Designing a nanobody against a Tat pathway signal sequence domain protein

The target is a Tat pathway signal sequence domain protein from Paracoccaceae.

Target sequence: MAVLSRLFALALLAASPATAQTDPVHLELNALHPRDGACQMVFVAQNDSGADLERLVLEAVLFDPDGRVAALTLLDMQDLPAGRMRVRSFEIAGLACDQVSRLLINGVSACEPEGPGCAQPLALESRVPVEVLQ

Starting nanobody: QLQLVESGGGLVQPGGSLRLSCEASGSTFSIYLFAWYRQAPGKQRELVAWINSGGNTAYADSVKGRFTISRDNAKNTVYLQMNSLRPEDTAIYYCAAFEFGDGELTNHWGKGTPVTVSS

The predicted pose of the binder on its target:
Amino acid sequence: MAVLSRLFALALLAASPATAQTDPVHLELNALHPRDGACQMVFVAQNDSGADLERLVLEAVLFDPDGRVAALTLLDMQDLPAGRMRVRSFEIAGLACDQVSRLLINGVSACEPEGPGCAQPLALESRVPVEVLQ
Amino acid sequence: QLQLVESGGGLVQPGGSLRLSCEASGSTFSIYLFAWYRQAPGKQRELVAWINSGGNTAYADSVKGRFTISRDNAKNTVYLQMNSLRPEDTAIYYCAAFEFGDGELTNHWGKGTPVTVSS
Repeated sequence: MAVLSRLFALALLAASPATAQTDPVHLELNALHPRDGACQMVFVAQNDSGADLERLVLEAVLFDPDGRVAALTLLDMQDLPAGRMRVRSFEIAGLACDQVSRLLINGVSACEPEGPGCAQPLALESRVPVEVLQ
Repeated sequence: QLQLVESGGGLVQPGGSLRLSCEASGSTFSIYLFAWYRQAPGKQRELVAWINSGGNTAYADSVKGRFTISRDNAKNTVYLQMNSLRPEDTAIYYCAAFEFGDGELTNHWGKGTPVTVSS
């Protein structure tokens, strides 16, 4: 009487090192409101990085419909507490809303404190017919 | 390649005026947006003013009504007229130029011109 020993092959699942990844800061261009010779941009920001930001300032470059650089602006997002949503509005003097075709986040002018909330890339969205890039 | 050379900085008393110049060479001046930035000791560089290829302008709140940016396409020169100067305007002032082409933003910077406002 042969007893069949079942060999349990212990498959060592090599756990790949999980890439530690913080969720990004989300930035949505939510609205453009015409203002007397200017354009107000409304952004919705949400900091999903897990770390409070006391200050985030972004340099933005705006393009006109002909693709020329039409404006520079600083987006002072102020404080962005972890897990909280903030609405920030910015007026672009000297440029009407219909003269804005694209917005490029050209760099980070300030990010305090240094940490995962300062990491790039941002998560970018637009609810308006203006493409947002980085 | 575009080259930018600033001039006109110096020592001035509070309430005084200076005119900065930024002379551009080596490329087509008329297509660029030009900006003035400044950096005070121990502070981050800040945007002061810009003028685009169409002549539209914008200013930082701290300088509105006191500073005027202009361009002269015939002389390939950008100016910053600074009036009613204050000690907090003390900084190194940089000219910058921005242009989008071939799918990329290009930027160019001068070496800066120092401005000191003190009695």

All the structures and binding effects that follow are model predictions, and experiments might show something different.

1. We begin with Asn56→Leu in the binder's CDR2, counting residues sequentially along each chain. Predicted affinity rises, and this variant becomes the reference, the design that we build on and compare against. Asn56 lies against the target's Gly94 and forms a hydrogen bond to its backbone. Leucine keeps the contact but gives up the bond, and elsewhere the binder's framework Tyr37 loses its hydrogen bond to the target's Glu59. A nonpolar side chain may simply sit more comfortably against the Gly94 loop, although the contacts alone do not explain the gain.

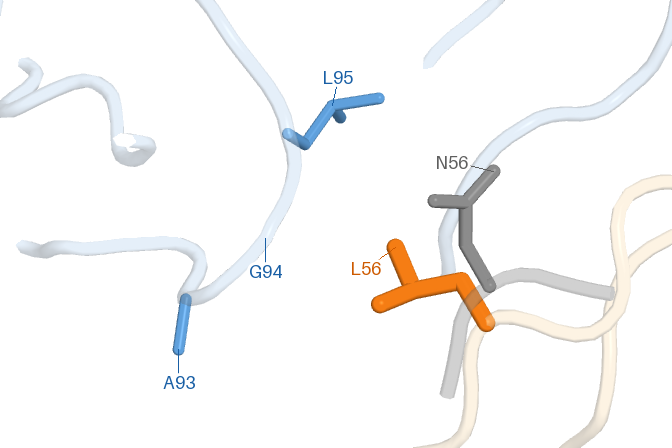
Asn56→Leu beside the target's Ala93, Gly94 and Leu95, with the old side chain in gray, the new one in orange and target residues in blue. In every panel, a dashed line is a polar contact in that particular model; some don't hold up in repeat predictions, and the text doesn't count them.

2. Next comes Ala35→Arg in CDR1, which ranks far worse. The binder's Ala35 only grazes the target's Leu72, and with arginine there is no reliable prediction of how the proteins meet. A light contact need not mean spare room: a long, charged side chain probably fits poorly beside this hydrophobic strand residue. We keep the alanine.

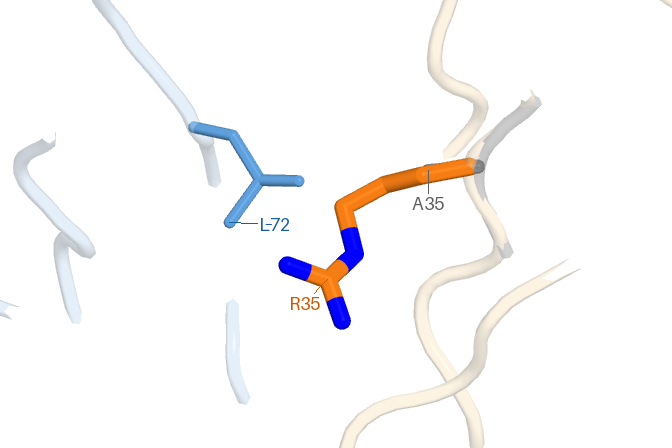
Ala35→Arg, laid onto the reference pose, with the target's Leu72.

3. With Asn52→Trp in CDR2, predicted affinity falls sharply. In the reference, the binder's Asn52 makes a hydrogen bond to the backbone of the target's Ala70. The variant cannot be placed with confidence, so we reason from what is removed. A small amide is well suited to meeting the backbone of a strand, and a bulky indole is unlikely to reproduce that geometry.

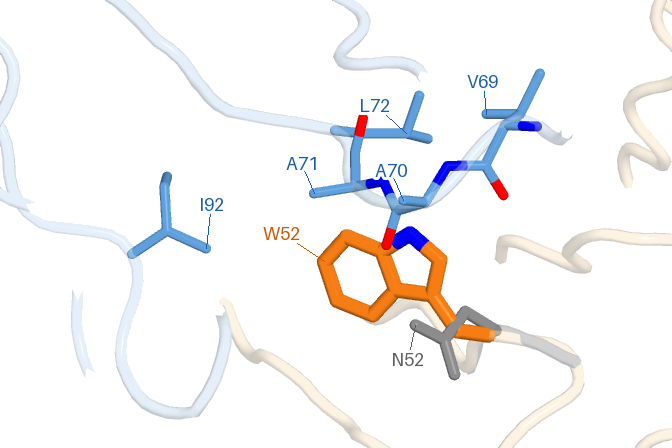
Asn52→Trp, superimposed on the reference pose, with the target's Val69, Ala70, Ala71, Leu72 and Ile92.

4. Leu33→Ile + Leu105→Ile changes CDR1 and CDR3 together, and the pair ranks much worse. The binder's Leu33 rests on the target's Val69, Ala70, Ala71 and Leu72, while its Leu105 covers the target's Val61, Phe63 and Leu104. No dependable complex emerges for the variant. Isoleucine is as hydrophobic as leucine but branches closer to the backbone, so shape is the likely problem. This variant alone cannot tell us which replacement is responsible.

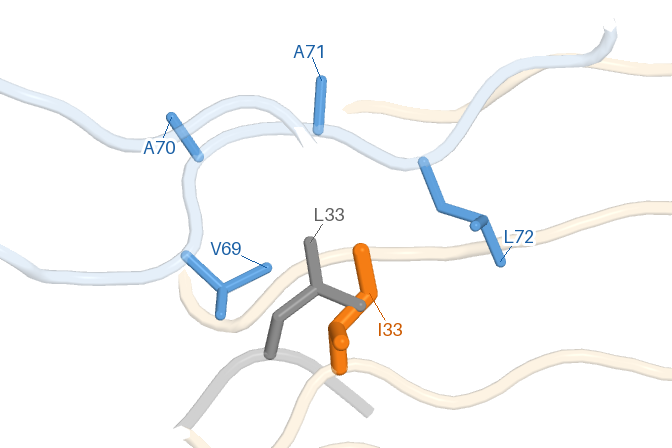
Leu33→Ile beside the target's Val69, Ala70, Ala71 and Leu72.

5. Asn52→Tyr brings a large drop in predicted affinity. The binder gives up the amide that bonds to the target's Ala70 backbone, and its position on the target becomes uncertain. Tyrosine can form hydrogen bonds too, but its hydroxyl lies at the far end of a rigid ring, presumably too far out to serve the same partner.

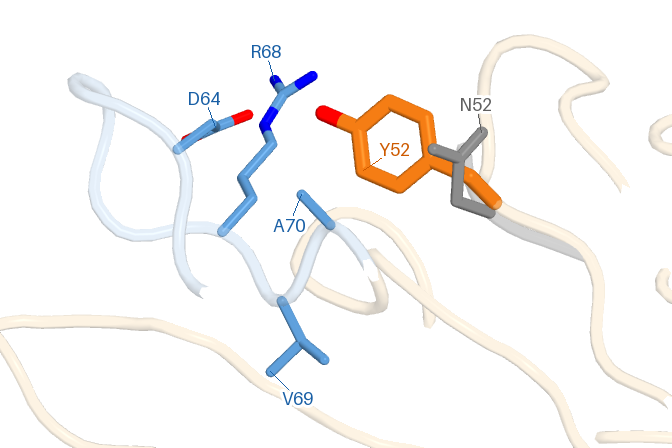
Asn52→Tyr, laid onto the reference pose, with the target's Asp64, Arg68, Val69 and Ala70.

6. Now take Ser53→Tyr + Glu99→Val, in CDR2 and CDR3. The variant ranks better, and both replacements join Leu56 in the reference. Where the binder's Ser53 only brushes the target's Arg68, Tyr53 lies across Arg68, Val69 and Ala70 and forms a hydrogen bond to Asp64. The binder's Glu99 has no lasting contact, and Val99 just reaches the target's Val69. Meanwhile, the binder's Ile31 stops packing against Arg68. Tyrosine is a tempting explanation, with a ring to cover the loop and a hydroxyl for the carboxylate, but removing the charge at position 99 may also help, and we cannot divide the credit.

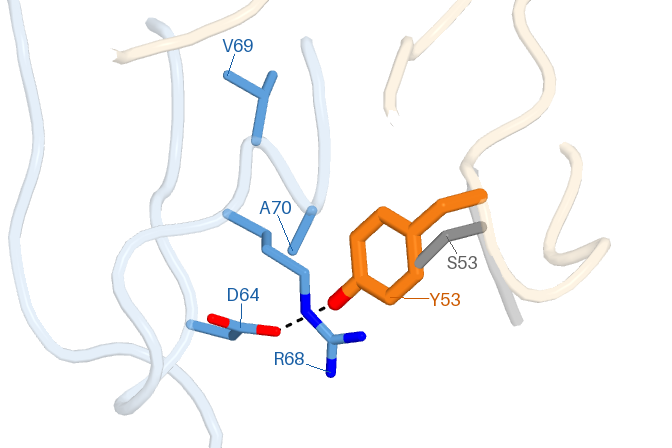
Ser53→Tyr with the target's Asp64, Arg68, Val69 and Ala70.

7. Leu33→Ile, this time on its own, ranks far worse than the new reference. The binder's Leu33 now touches the target's Val69, Ala71 and Leu72. Isoleucine holds on to Val69 and Ala71 but loses Leu72, and the binder's Tyr53 also comes away from Val69 and Ala70. Moving one methyl group thus seems to disturb the seating of a neighboring loop. This replacement could be enough to account for variant 4, which leaves the effect of isoleucine at binder position 105 unknown.

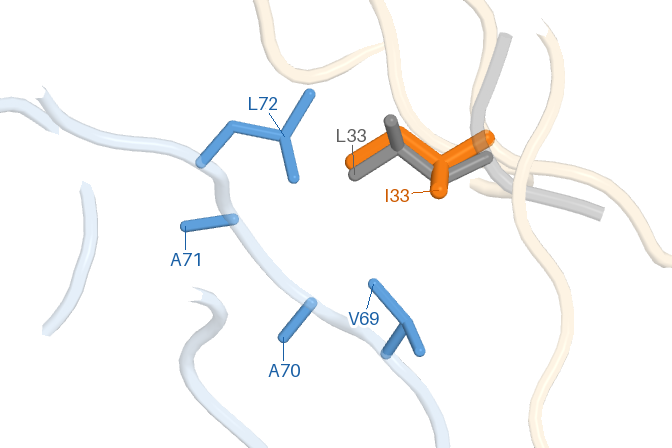
Leu33→Ile with the target's stretch from Val69 to Leu72.

8. For Leu33→Asp + Asn107→Arg, predicted affinity falls steeply. No trustworthy arrangement of the complex is found. Aspartate would bring a charge against the target's nonpolar Val69, Ala71 and Leu72, where shedding its water should be costly. The binder's Asn107, in CDR3, has no consistent contact with the target, so position 33 is the likelier cause, though the arginine may contribute.

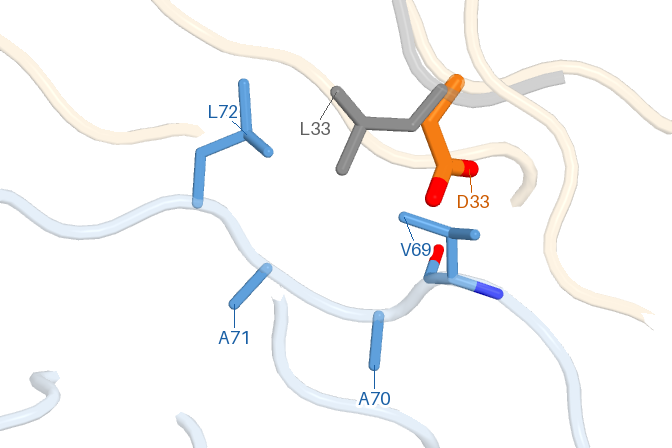
Leu33→Asp, superimposed on the reference pose, with the target's Val69, Ala70, Ala71 and Leu72.

9. The single replacement Leu33→Asn also ranks much worse. Asparagine is uncharged and branches where leucine does, yet the binder no longer settles into a convincing pose. A similar outline is apparently not enough: the target's Val69, Ala71 and Leu72 seem to need a hydrocarbon partner, which a polar amide cannot supply.

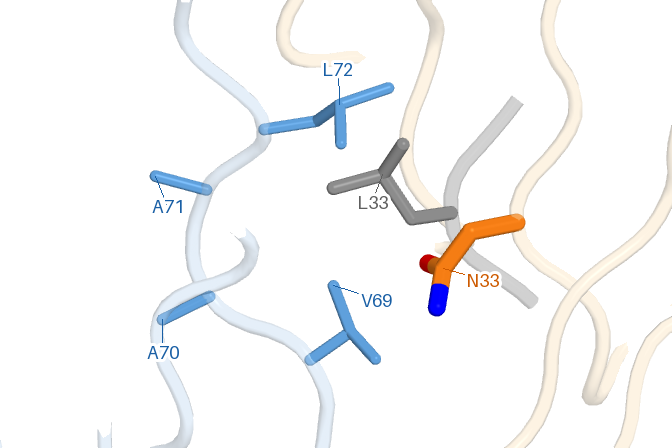
Leu33→Asn beside the target's Val69, Ala70, Ala71 and Leu72.

10. Back in CDR2, Asn52→Ser makes predicted affinity fall a long way. The variant's placement is unreliable, so its contacts cannot be read. Serine is small and polar, but it may be too short to reach the backbone of the target's Ala70. Excess bulk therefore cannot explain every loss at this position. Tryptophan, tyrosine and serine together suggest that asparagine's particular reach and bonding geometry matter.

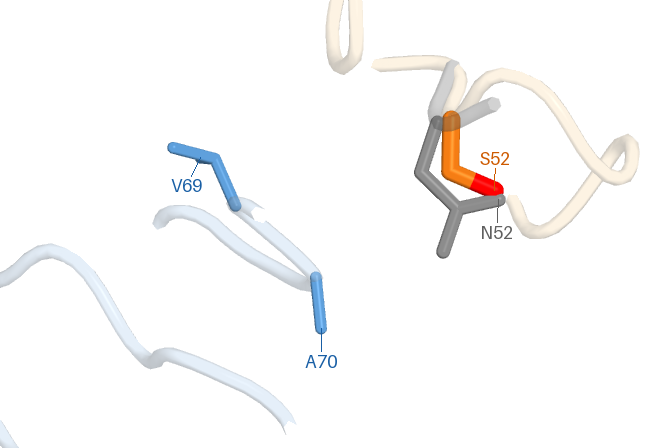
Asn52→Ser, laid onto the reference pose, with the target's Val69 and Ala70.

11. Leu33→Trp gives a variant that ranks far below the reference. Tryptophan offers plenty of nonpolar surface for the target's Val69, Ala71 and Leu72, but no credible complex results, perhaps because the ring is too large for the space. Leucine appears to combine the size, branching and hydrophobicity that this patch accepts.

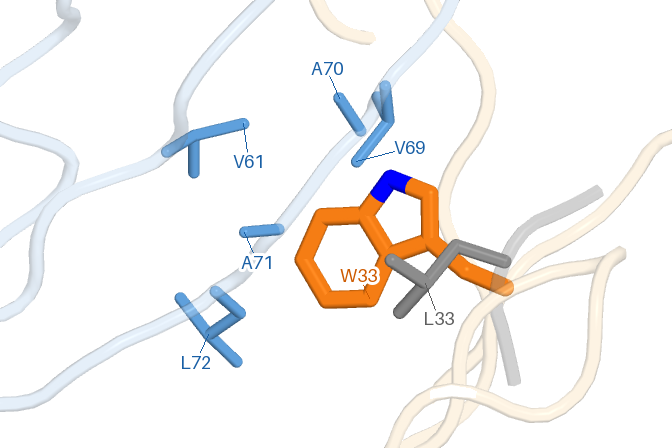
Leu33→Trp with the target's Val61, Val69, Ala70, Ala71 and Leu72.

12. Asn52→Ser + Leu56→Phe pairs two CDR2 replacements, and predicted affinity falls heavily. In the reference, the binder's Asn52 bonds to the target's Ala70 backbone, and its Leu56 leans on the target's Gly94 and Leu95. How the variant would sit is unclear. Because serine at position 52 causes a large loss by itself, we learn little about phenylalanine at position 56.

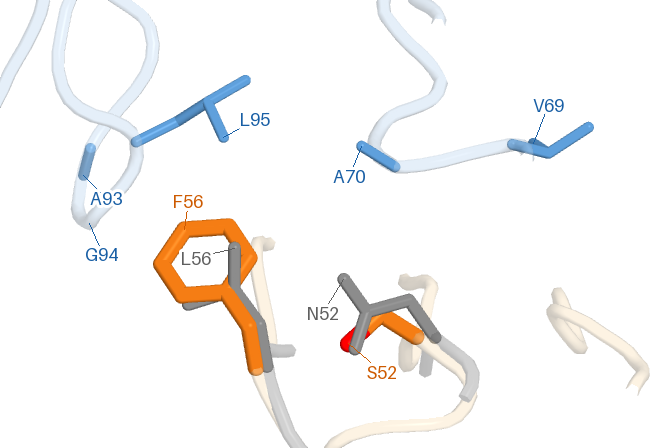
Asn52→Ser + Leu56→Phe with the target's Val69, Ala70, Ala93, Gly94 and Leu95.

13. With Tyr53→Ile, the design ranks much worse. The binder's Tyr53 bonds to the target's Asp64 and covers Arg68, Val69 and Ala70, whereas the isoleucine variant has no well-defined pose. Isoleucine lacks both the flat ring and the hydroxyl, which suggests that hydrophobicity alone does not satisfy this partly charged loop.

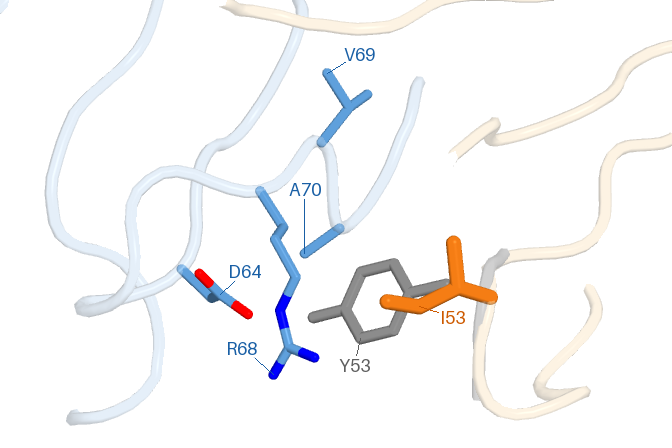
Tyr53→Ile, superimposed on the reference pose, with the target's Asp64, Arg68, Val69 and Ala70.

14. At the same position, Tyr53→Thr sharply lowers predicted affinity. Again the complex is too uncertain to interpret. Threonine keeps a hydroxyl, but on a side chain probably too short to span the target's Arg68 to Ala70 and reach Asp64. Both replacements support keeping tyrosine, though neither separates the value of its ring from that of its hydrogen bond.

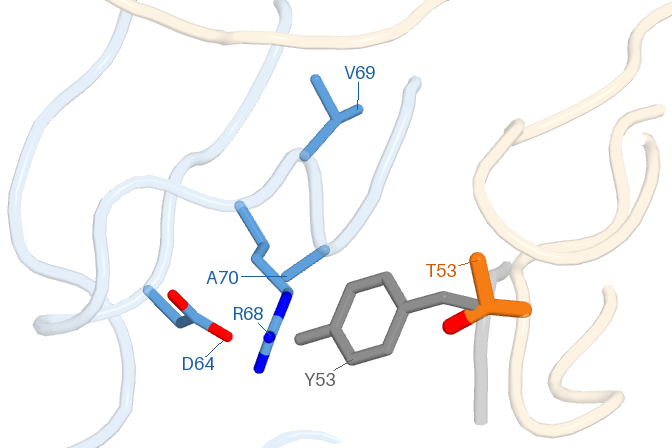
Tyr53→Thr beside the target's Asp64, Arg68, Val69 and Ala70.

15. In CDR1, Ile31→Thr ranks better and becomes the reference. The binder's Ile31 has no stable target contact at this stage, and threonine makes only a glancing one with the target's Arg68. A smaller, polar side chain may be more suitable beside a charged residue at the rim of the interface, but so faint a contact does not establish the reason.

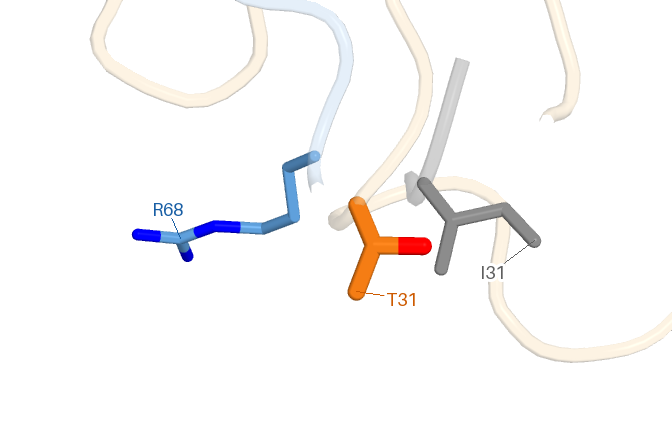
Ile31→Thr with the target's Arg68.

The best design overall carries Ile31→Thr + Ser53→Tyr + Asn56→Leu + Glu99→Val. It ranks far better than the starting nanobody, and its interface is predicted with moderate confidence.

Final nanobody: QLQLVESGGGLVQPGGSLRLSCEASGSTFSTYLFAWYRQAPGKQRELVAWINYGGLTAYADSVKGRFTISRDNAKNTVYLQMNSLRPEDTAIYYCAAFVFGDGELTNHWGKGTPVTVSS

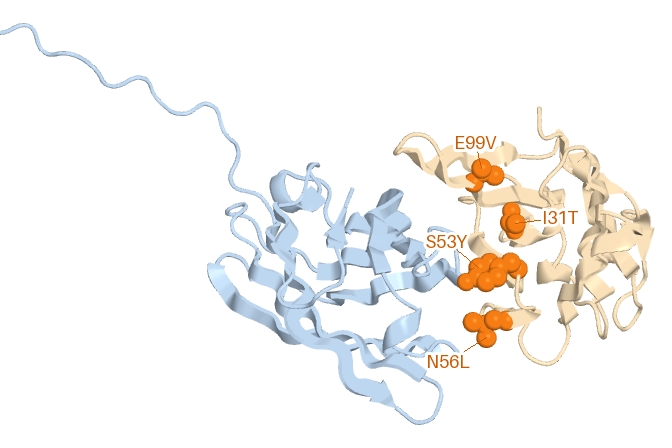
The whole final complex, with the target in pale blue, the binder in pale orange and the side chains that differ from the start as orange spheres.

So what does this target want from a binder? The predictions favor a close fit along the target's stretch from Val69 to Leu72. That means leucine at binder position 33 for the nonpolar side chains, asparagine at 52 for the Ala70 backbone, and tyrosine at 53 to cover the adjoining loop and bond to Asp64.

Other binder residues carry the modelled interface without being tested individually. Trp50 packs against the target's Ala71 and Leu72 and bonds to the Leu72 backbone, while Phe98 meets the target's Val69 and Leu72. The binder's Phe100 lies on the target's Phe63 and Arg102, and its Leu105 on the target's Val61 and Leu104.

Around this core, the predictions favor leucine at binder position 56 and threonine at 31, with valine at 99 supported only in company with Tyr53. They argue against arginine at 35, polar, bulky or differently branched residues at 33, aromatic rings or serine at 52, and isoleucine or threonine at 53. Overall, they favor preserving the closely fitted center and looking for gains at its edges.